An antibody Fv against a Shewanella arsenate reductase-related protein

An aspartate on a helix, with a phenylalanine and a histidine on nearby strands, marks this site on a Shewanella protein of the arsenate reductase family. The structures and binding effects described here are computed, not measured, and may be mistaken.

Target, possibly one domain of the protein: MPQCEQNQCVPTAPRDRSIILTLFGIKNCDTVRKARKWIETHQLSVNFHDFREDGLAEKDLQHWCQIAGWETVFNKRSTSFRALSDADKANIDQAKAIQLMLTHPTLIKRPVLVVGEQVLVGFNEAEYKKAFSL

Starting Fv: VH: QVQLVQSGAEVKKPGASVKVSCKASGYTFTGSVYHWVRQAPGQGLEWMGRINPLYLVIKYAPRLQDRVTMTRDTSTSTVYMELSSLRSEDTAVYYCASINRYSAYWGQGTTVTVSS VL: DVVMTQSPLSLPVTLGQPASISCKSSQSLLKNDGLPGLNWFQQRPGQSPRRLIYQVSVRDPGVPDRFSGSGSGTDFTLKISRVEAEDVGVYYCLQILPNLSLFGQGTRLEIK

Backbone model:
């Protein structure tokens, strides 16, 4: 029986939402390798999502941008950005940045670590230690 | 709404080829990985291969790699599977599936019948 | 030459009772990060397959919580805590690997 609170029922059964511990990137990227090595060294189990092997969902980009901010996720300093047309480089907002990253995943700062409700962009050992309560 | 619409049923003779299409709509075509899976009458599912249309990363089932070719056309949001040198045991329903970490969408299936 | 083996191949169950389906790999299938890419699919009669579980234990949206997945290494299990009439169909495990994917043979679930 769900537990009810003034005409609204909230289930008291175990939540069916899983905490998703996922590291996103491209397998051969140096910062991704560093993060994966750090995770392995600390004996942590984190799902690795490779953009080339596993694809890239718009919903993930929307989530990362909502939590971390699109400017944090979007890599304007990459060679991929410099290779974009002038039209593509102009007037970038969150919606345009997401579309550009969907078609050019190397515009995503890598890795992206999702730990519960946190989104960490790039590899930073201090931030990783904090996120895993180490 | 995500939809995968496959081409219609095919009847083929042994030794011919068949090319099945799968058109994606309702989401970003290049954000997904597309799988081809077949099912012979009364049998289980057999994985044939997958394609990431953005990077053109393709993996084939070893048993089929000599006869199967997967391609795509990004302008029409369509993936293709072509199976050559058809045999009677290739009679099956052929499915495409768009699989990601949030969902798996399947086409309606394409019946391919190989008979003399 | 990795093989995925399901058991049982046929599973008659009384309504309301639990069901358990096993999927075993001939080799350990751990990815570099320690999490296997094992999925479970349901195919109801006359329908395309539907995913129930991905990454061993994560339910797809809209999948009832009576379905649960577990396992590690070479041994994986799909459980249905209370079988309902709508659960009739064939269940497949799928292991997604970097270079290939493999289905189990399927387990046909029927109501006694």
């Amino acid at each position: 029986m769900p537990q009810c609170e003034q005409n609204q029922c909230v289930p008291t059964a175990p939540r069916d939402r899983s905490i998703i511990l996922t590291l996103f990137g491209i397998k051969n990227c140096d910062t991704v390798r560093k993060a994966r090595k750090w995770i392995e060294t600390h004996q942590l189990s984190v799902n690795f999502h490779d953009f080339r092997e596993d694809g890239l969902a718009e919903k993930d980009l929307q989530h990362w941008c909502q939590i971390a901010g699109w400017e944090t996720v979007f890599n304007k300093r990459s060679t991929s950005f410099r290779a974009l047309s002038d039209a593509d480089k102009a007037n970038i907002d969150q919606a345009k940045a997401i579309q550009l990253m969907l078609t050019h995943p190397t515009l995503i700062k890598r890795p992206v670590l999702v730990v519960g409700e946190q989104v960490l962009v790039g590899f930073n050992e201090a931030e990783y230690k904090k996120a895993f309560s180490l | 709404q995500v939809q995968l619409v496959q081409s219609g049923a095919e009847v083929k003779k042994p030794g011919a080829s068949v090319k099945v299409s799968c058109k994606a709509s309702g989401y970003t075509f290049t954000g997904s990985v597309y799988h081809w899976v077949r099912q012979a009458p009364g049998q289980g599912l057999e994985w044939m291969g997958r394609i990431n249309p953005l990077y053109l990363v393709i993996k084939y089932a070893p048993r089929l790699q000599d006869r199967v070719t997967m391609t795509r056309d990004t302008s029409t949001s369509t993936v293709y599977m072509e199976l050559s040198s058809l045999r009677s045991e290739d009679t099956a329903v052929y499915y495409c599936a768009s699989i990601n970490r949030y969902s798996a969408y399947w086409g309606q299936g394409t019946t391919v019948t190989v008979s003399s | 030459d990795v093989v995925m083996t399901q058991s049982p191949l046929s599973l008659p169950v009384t309504l309301g009772q639990p069901a358990s389906i096993s999927c075993k790999s001939s080799q350990s299938l751990l990815k570099n990060d320690g999490l296997p890419g094992l999925n479970w699919f349901q195919q109801r009669p006359g329908q395309s397959p539907r995913r129930l579980i991905y990454q061993v234990s994560v339910r797809d949206p809209g999948v009832p919580d009576r379905f649960s997945g577990s396992g590690s290494g070479t041994d994986f299990t799909l459980k249905i805590s209370r079988v309902e009439a709508e659960d009739v169909g064939v269940y497949y495990c799928l292991q997604i690997l970097p270079n290939l994917s493999l289905f189990g043979q399927g387990t046909r679930l029927e109501i006694k």

Numbering runs sequentially along each chain. The aspartate is target D60, which pairs with heavy-chain R101 and hydrogen-bonds to heavy-chain Y102, both in CDR-H3. CDR-H2 covers target F51, R52, E53 and P105, while CDR-L1 meets the strand carrying target N47 and F48. The starting Fv serves as the current lead.

1. Heavy-chain V57H, in CDR-H2, gives a predicted gain and becomes the current lead. The valine only grazes target R52, whereas histidine packs against both R52 and E53, probably helped by its longer reach. The pose shifts, and light-chain D33 stops packing on target F48.

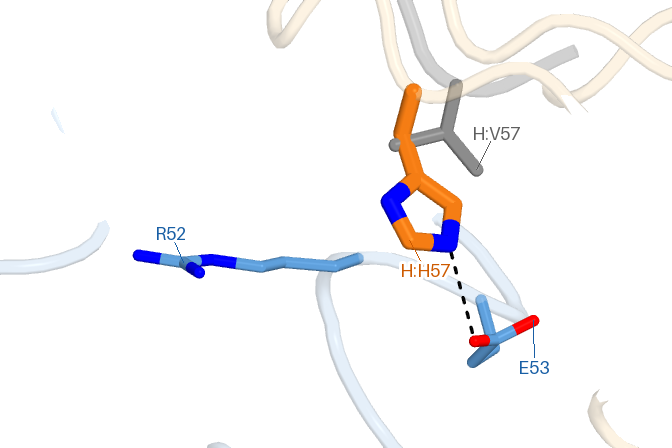
Heavy-chain V57H beside target R52 and E53, with the old side chain gray, the new one orange and target residues blue. Dashes in these pictures mark polar contacts in a single prediction; the text counts only contacts that most of the models share.

2. Light-chain V58L, in CDR-L2, leaves predicted binding essentially unchanged. Valine brushes target R17 and leucine makes no lasting contact, so little is at stake. Valine stays.

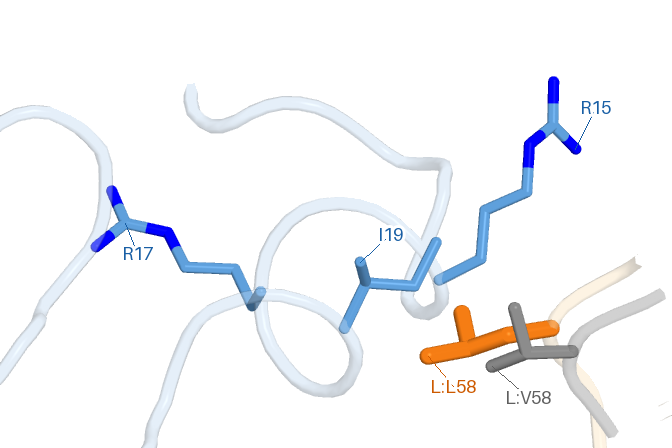
Light-chain V58L near target R15, R17 and I19.

3. A large predicted loss follows heavy-chain R101H, which is discarded. The arginine lies against target F24 and H49 and forms a salt bridge with D60. With histidine the complex cannot be placed reliably; presumably a shorter, mostly neutral side chain cannot do both jobs.

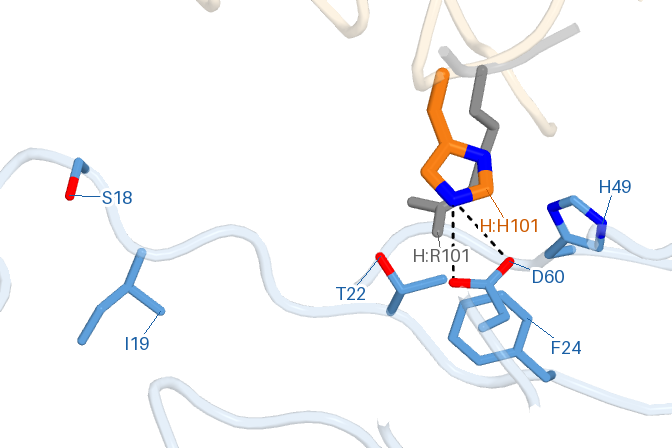
Heavy-chain R101H with target S18, I19, T22, F24, H49 and D60.

4. Heavy-chain H57T brings a predicted loss, so histidine stays. Threonine still packs on target R52 and E53 and even adds a hydrogen bond to the R52 backbone. The contacts do not explain the result, though the ring may fit better than small branched side chains do.

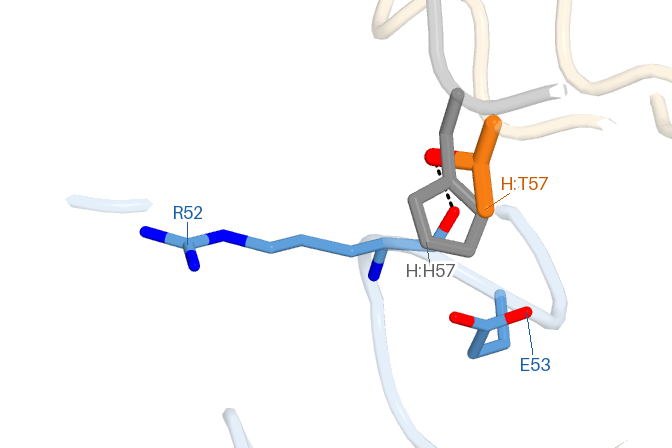
Heavy-chain H57T against target R52 and E53.

5. With heavy-chain R50K, in CDR-H2, there is a predicted gain, and the variant takes the lead. Lysine keeps the salt bridge to target E53 and adds a hydrogen bond to its backbone, which may suit a compact amine better than a broad guanidinium. Light-chain P36 also settles against target N47.

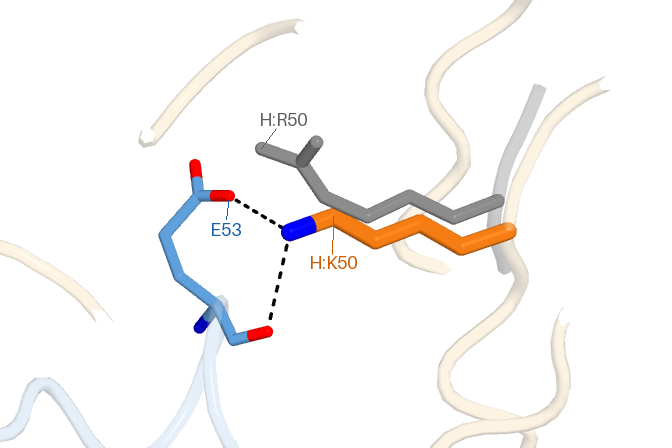
Heavy-chain R50K facing target E53.

6. Heavy-chain G31D/R101L with light-chain S57K/P98K produces a large predicted loss and is dropped. No dependable pose emerges. In the current lead, heavy-chain G31 hydrogen-bonds backbone to backbone with target L56, while the two light-chain positions contribute little contact. Leucine cannot replace the R101 salt bridge to target D60, a likely cause, but the four substitutions cannot be separated.

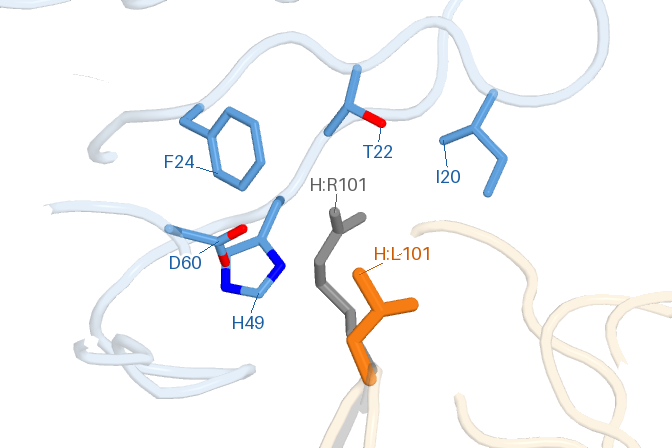
Heavy-chain R101L, laid onto the earlier design's pose, with target I20, T22, F24, H49 and D60.

7. Light-chain P98M, in CDR-L3, is neutral in the prediction and is not kept. Proline skims target K27 and E53, and methionine packs on E53. A greasy contact with a charged residue apparently adds little here.

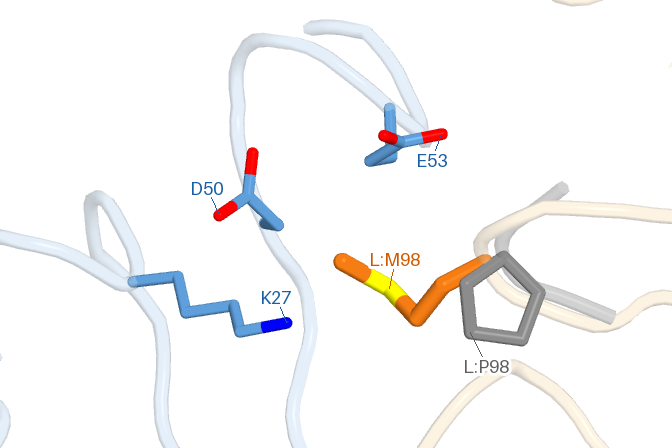
Light-chain P98M near target K27, D50 and E53.

8. For heavy-chain V33R, in CDR-H1, the predicted loss is large. Valine packs on target D54, so arginine might seem a natural partner, yet the variant has no reliable pose. The space may be too tight for it, and valine stays.

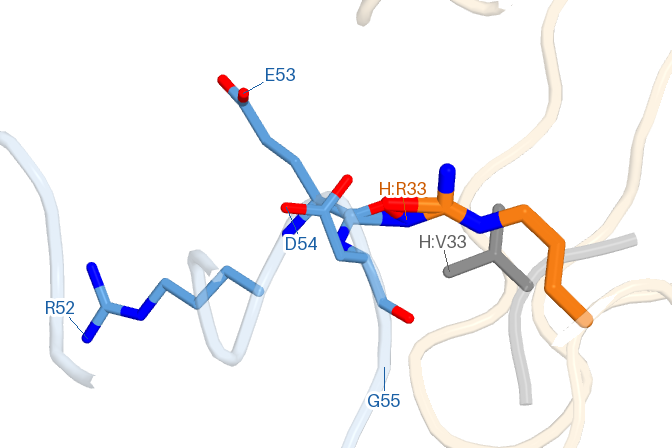
Heavy-chain V33R with target R52, E53, D54 and G55.

9. Heavy-chain K50R/L54Y/Y102S with light-chain G34V makes no appreciable predicted difference, and the current lead stands. Heavy-chain Y54 extends the leucine's contact with target P105 to H104 and T106, hydrogen-bonding to the latter. As the pose shifts, heavy-chain T30 and G31 bond to the backbone of target T103 and L102. Against this, heavy-chain S102 gives up the tyrosine's packing and bond to target D60, while heavy-chain R50 and light-chain V34 lose backbone bonds to target E53 and F48, respectively. These changes may cancel.

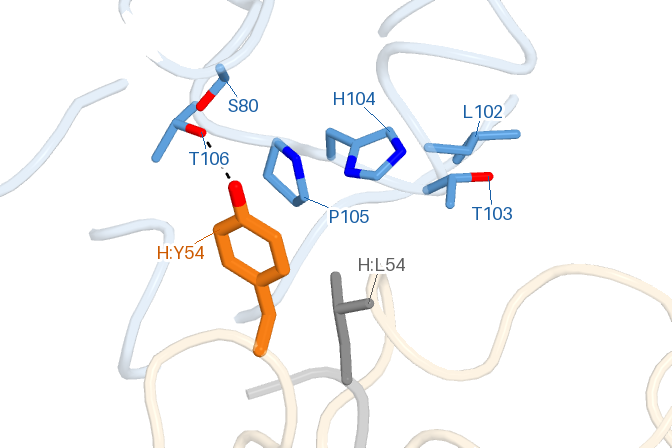
Heavy-chain L54Y with target S80, L102, T103, H104, P105 and T106.

10. Heavy-chain Y102T leads to a large predicted loss and is rejected. Tyrosine rests on target A57, K59 and D60 and hydrogen-bonds to D60; threonine hardly reaches them. The ring's reach seems important, which suggests that the serine in variant 9 is offset by its companion substitutions.

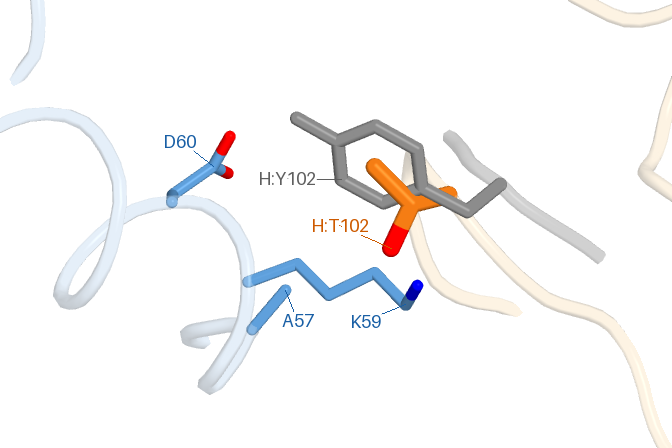
Heavy-chain Y102T beside target A57, K59 and D60.

11. A predicted gain comes with light-chain S57L, in CDR-L2, making this the current lead. Serine has no persistent contact, while leucine packs on target P11. The pose shifts, bringing light-chain V58 onto target D16 and R17 and letting the heavy-chain R101 backbone bond to R17, although light-chain P36 leaves target N47. The benefit may lie in this repositioning as much as in the hydrophobic contact.

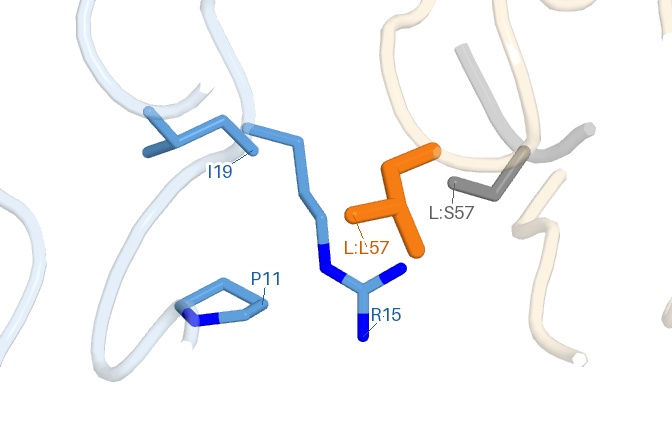
Light-chain S57L near target P11, R15 and I19.

12. Heavy-chain L56N/I99E with light-chain P36K/R59G yields a predicted gain, and all four carry forward. Light-chain K36, in CDR-L1, reaches where proline does not, forming a salt bridge with target D54 and a hydrogen bond to the F48 backbone. Neither heavy-chain position contacts the target steadily, before or after. Light-chain R59G removes a positive charge near target R15 and R17, and light-chain D65 now pairs with R15. The lysine is a plausible contributor, but is never tested alone.

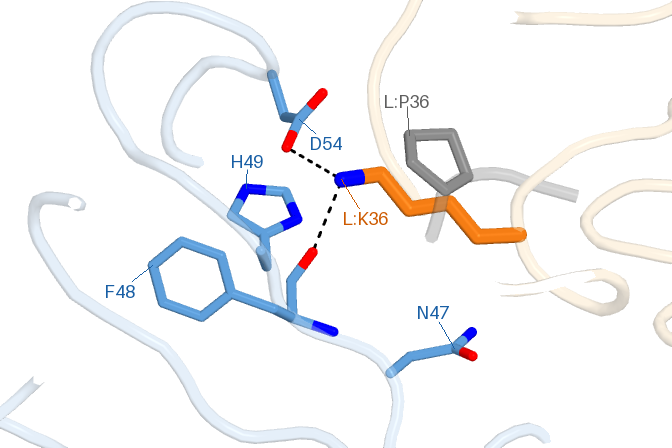
Light-chain P36K with target N47, F48, H49 and D54.

13. Heavy-chain N52Q with light-chain D33Q/G59D also registers a predicted gain and becomes the current lead. In CDR-H2, glutamine trades the asparagine's hydrogen bonds to the target F51 and R52 backbone for packing on E53 and G55. Both light-chain positions remain marginal, Q33 by target N47 and D59 by R15. Heavy-chain K50 loses its salt bridge, and heavy-chain H57 its hydrogen bond, to target E53, so the contacts do not readily account for the gain.

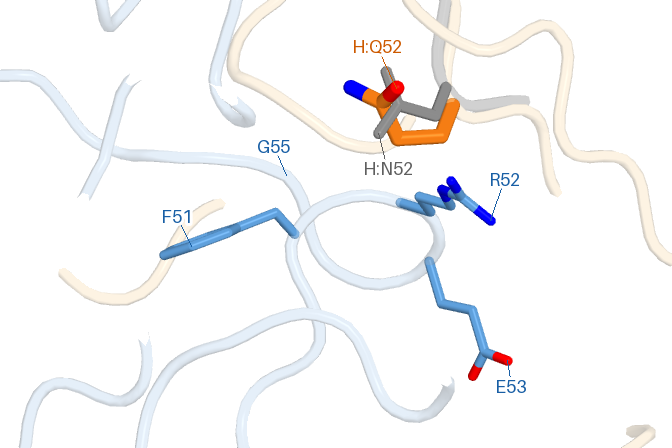
Heavy-chain N52Q with target F51, R52, E53 and G55.

14. Heavy-chain L54R/Y55R/R101N with light-chain D59P incurs a large predicted loss and is set aside. The pose is too uncertain to read. The variant replaces both residues that pack on target P105, puts positive charge near target R52, and removes the arginine that pairs with target D60. Any of these could contribute, as could the proline.

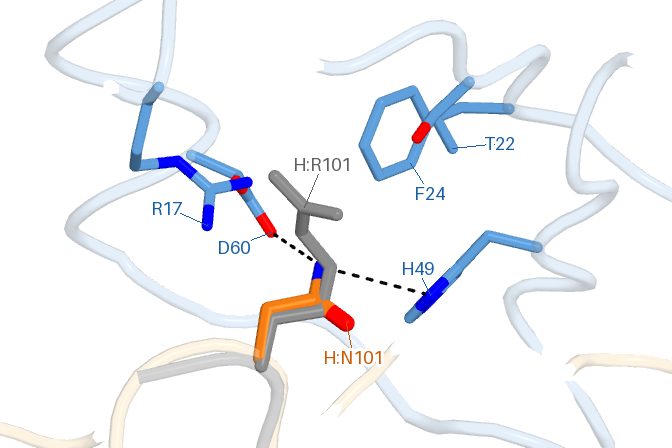
Heavy-chain R101N with target R17, T22, F24, H49 and D60.

15. Heavy-chain R101K results in a large predicted loss, so arginine stays. Lysine preserves the salt bridge to target D60 and the backbone bond to R17, but loses the packing on F24, H49 and D60. Light-chain L57 also comes away from target I19. Charge alone seems insufficient: the flat guanidinium probably matters for lying against the aromatic rings.

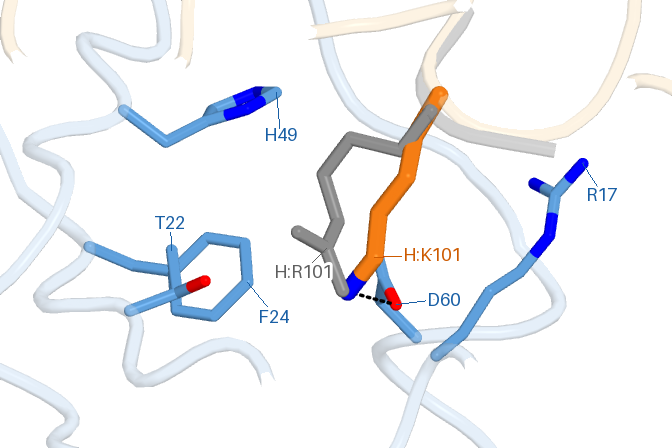
Heavy-chain R101K with target R17, T22, F24, H49 and D60.

16. Heavy-chain Y55P, in CDR-H2, shows a predicted loss and is not adopted. Tyrosine spans target R52 and P105, whereas proline keeps only R52, and heavy-chain L54 also leaves P105. New bonds from heavy-chain K50 and Q52 to the target backbone apparently fail to make up for that packing.

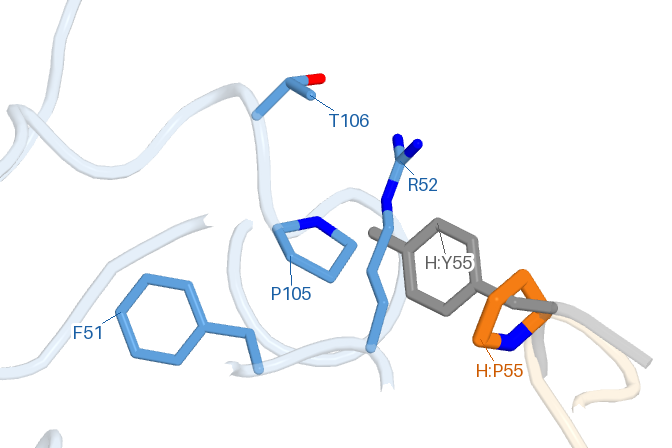
Heavy-chain Y55P with target F51, R52, P105 and T106.

The best design is variant 13, with a large predicted gain over the start and a confidently modelled interface. It carries heavy-chain R50K/N52Q/L56N/V57H/I99E and light-chain D33Q/P36K/S57L/R59D.

Final Fv: VH: QVQLVQSGAEVKKPGASVKVSCKASGYTFTGSVYHWVRQAPGQGLEWMGKIQPLYNHIKYAPRLQDRVTMTRDTSTSTVYMELSSLRSEDTAVYYCASENRYSAYWGQGTTVTVSS VL: DVVMTQSPLSLPVTLGQPASISCKSSQSLLKNQGLKGLNWFQQRPGQSPRRLIYQVLVDDPGVPDRFSGSGSGTDFTLKISRVEAEDVGVYYCLQILPNLSLFGQGTRLEIK

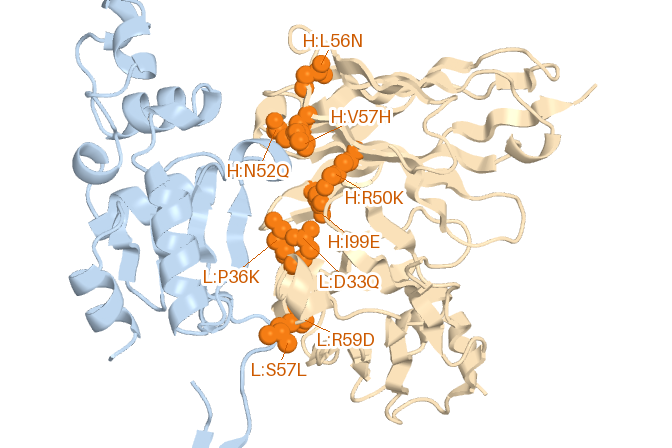
The whole final complex, with the target pale blue, the binder pale orange and side chains that differ from the start as orange spheres.

Above all, the predictions favor arginine at heavy-chain 101, pairing with target D60 and packing on F24 and H49, with tyrosine at heavy-chain 102 covering target A57, K59 and D60. Around target R52, E53 and P105 they favor rings, tyrosine at heavy-chain 55 and histidine at 57, along with lysine at heavy-chain 50. On the light chain they favor leucine at 57, which ends up against target I19, and, less certainly, lysine at 36 reaching target D54. They argue against replacing heavy-chain R101 even with lysine, shrinking the heavy-chain rings without compensation, or putting arginine in place of the compact heavy-chain V33. Extra hydrogen bonds appear to be a poor trade when packing is lost.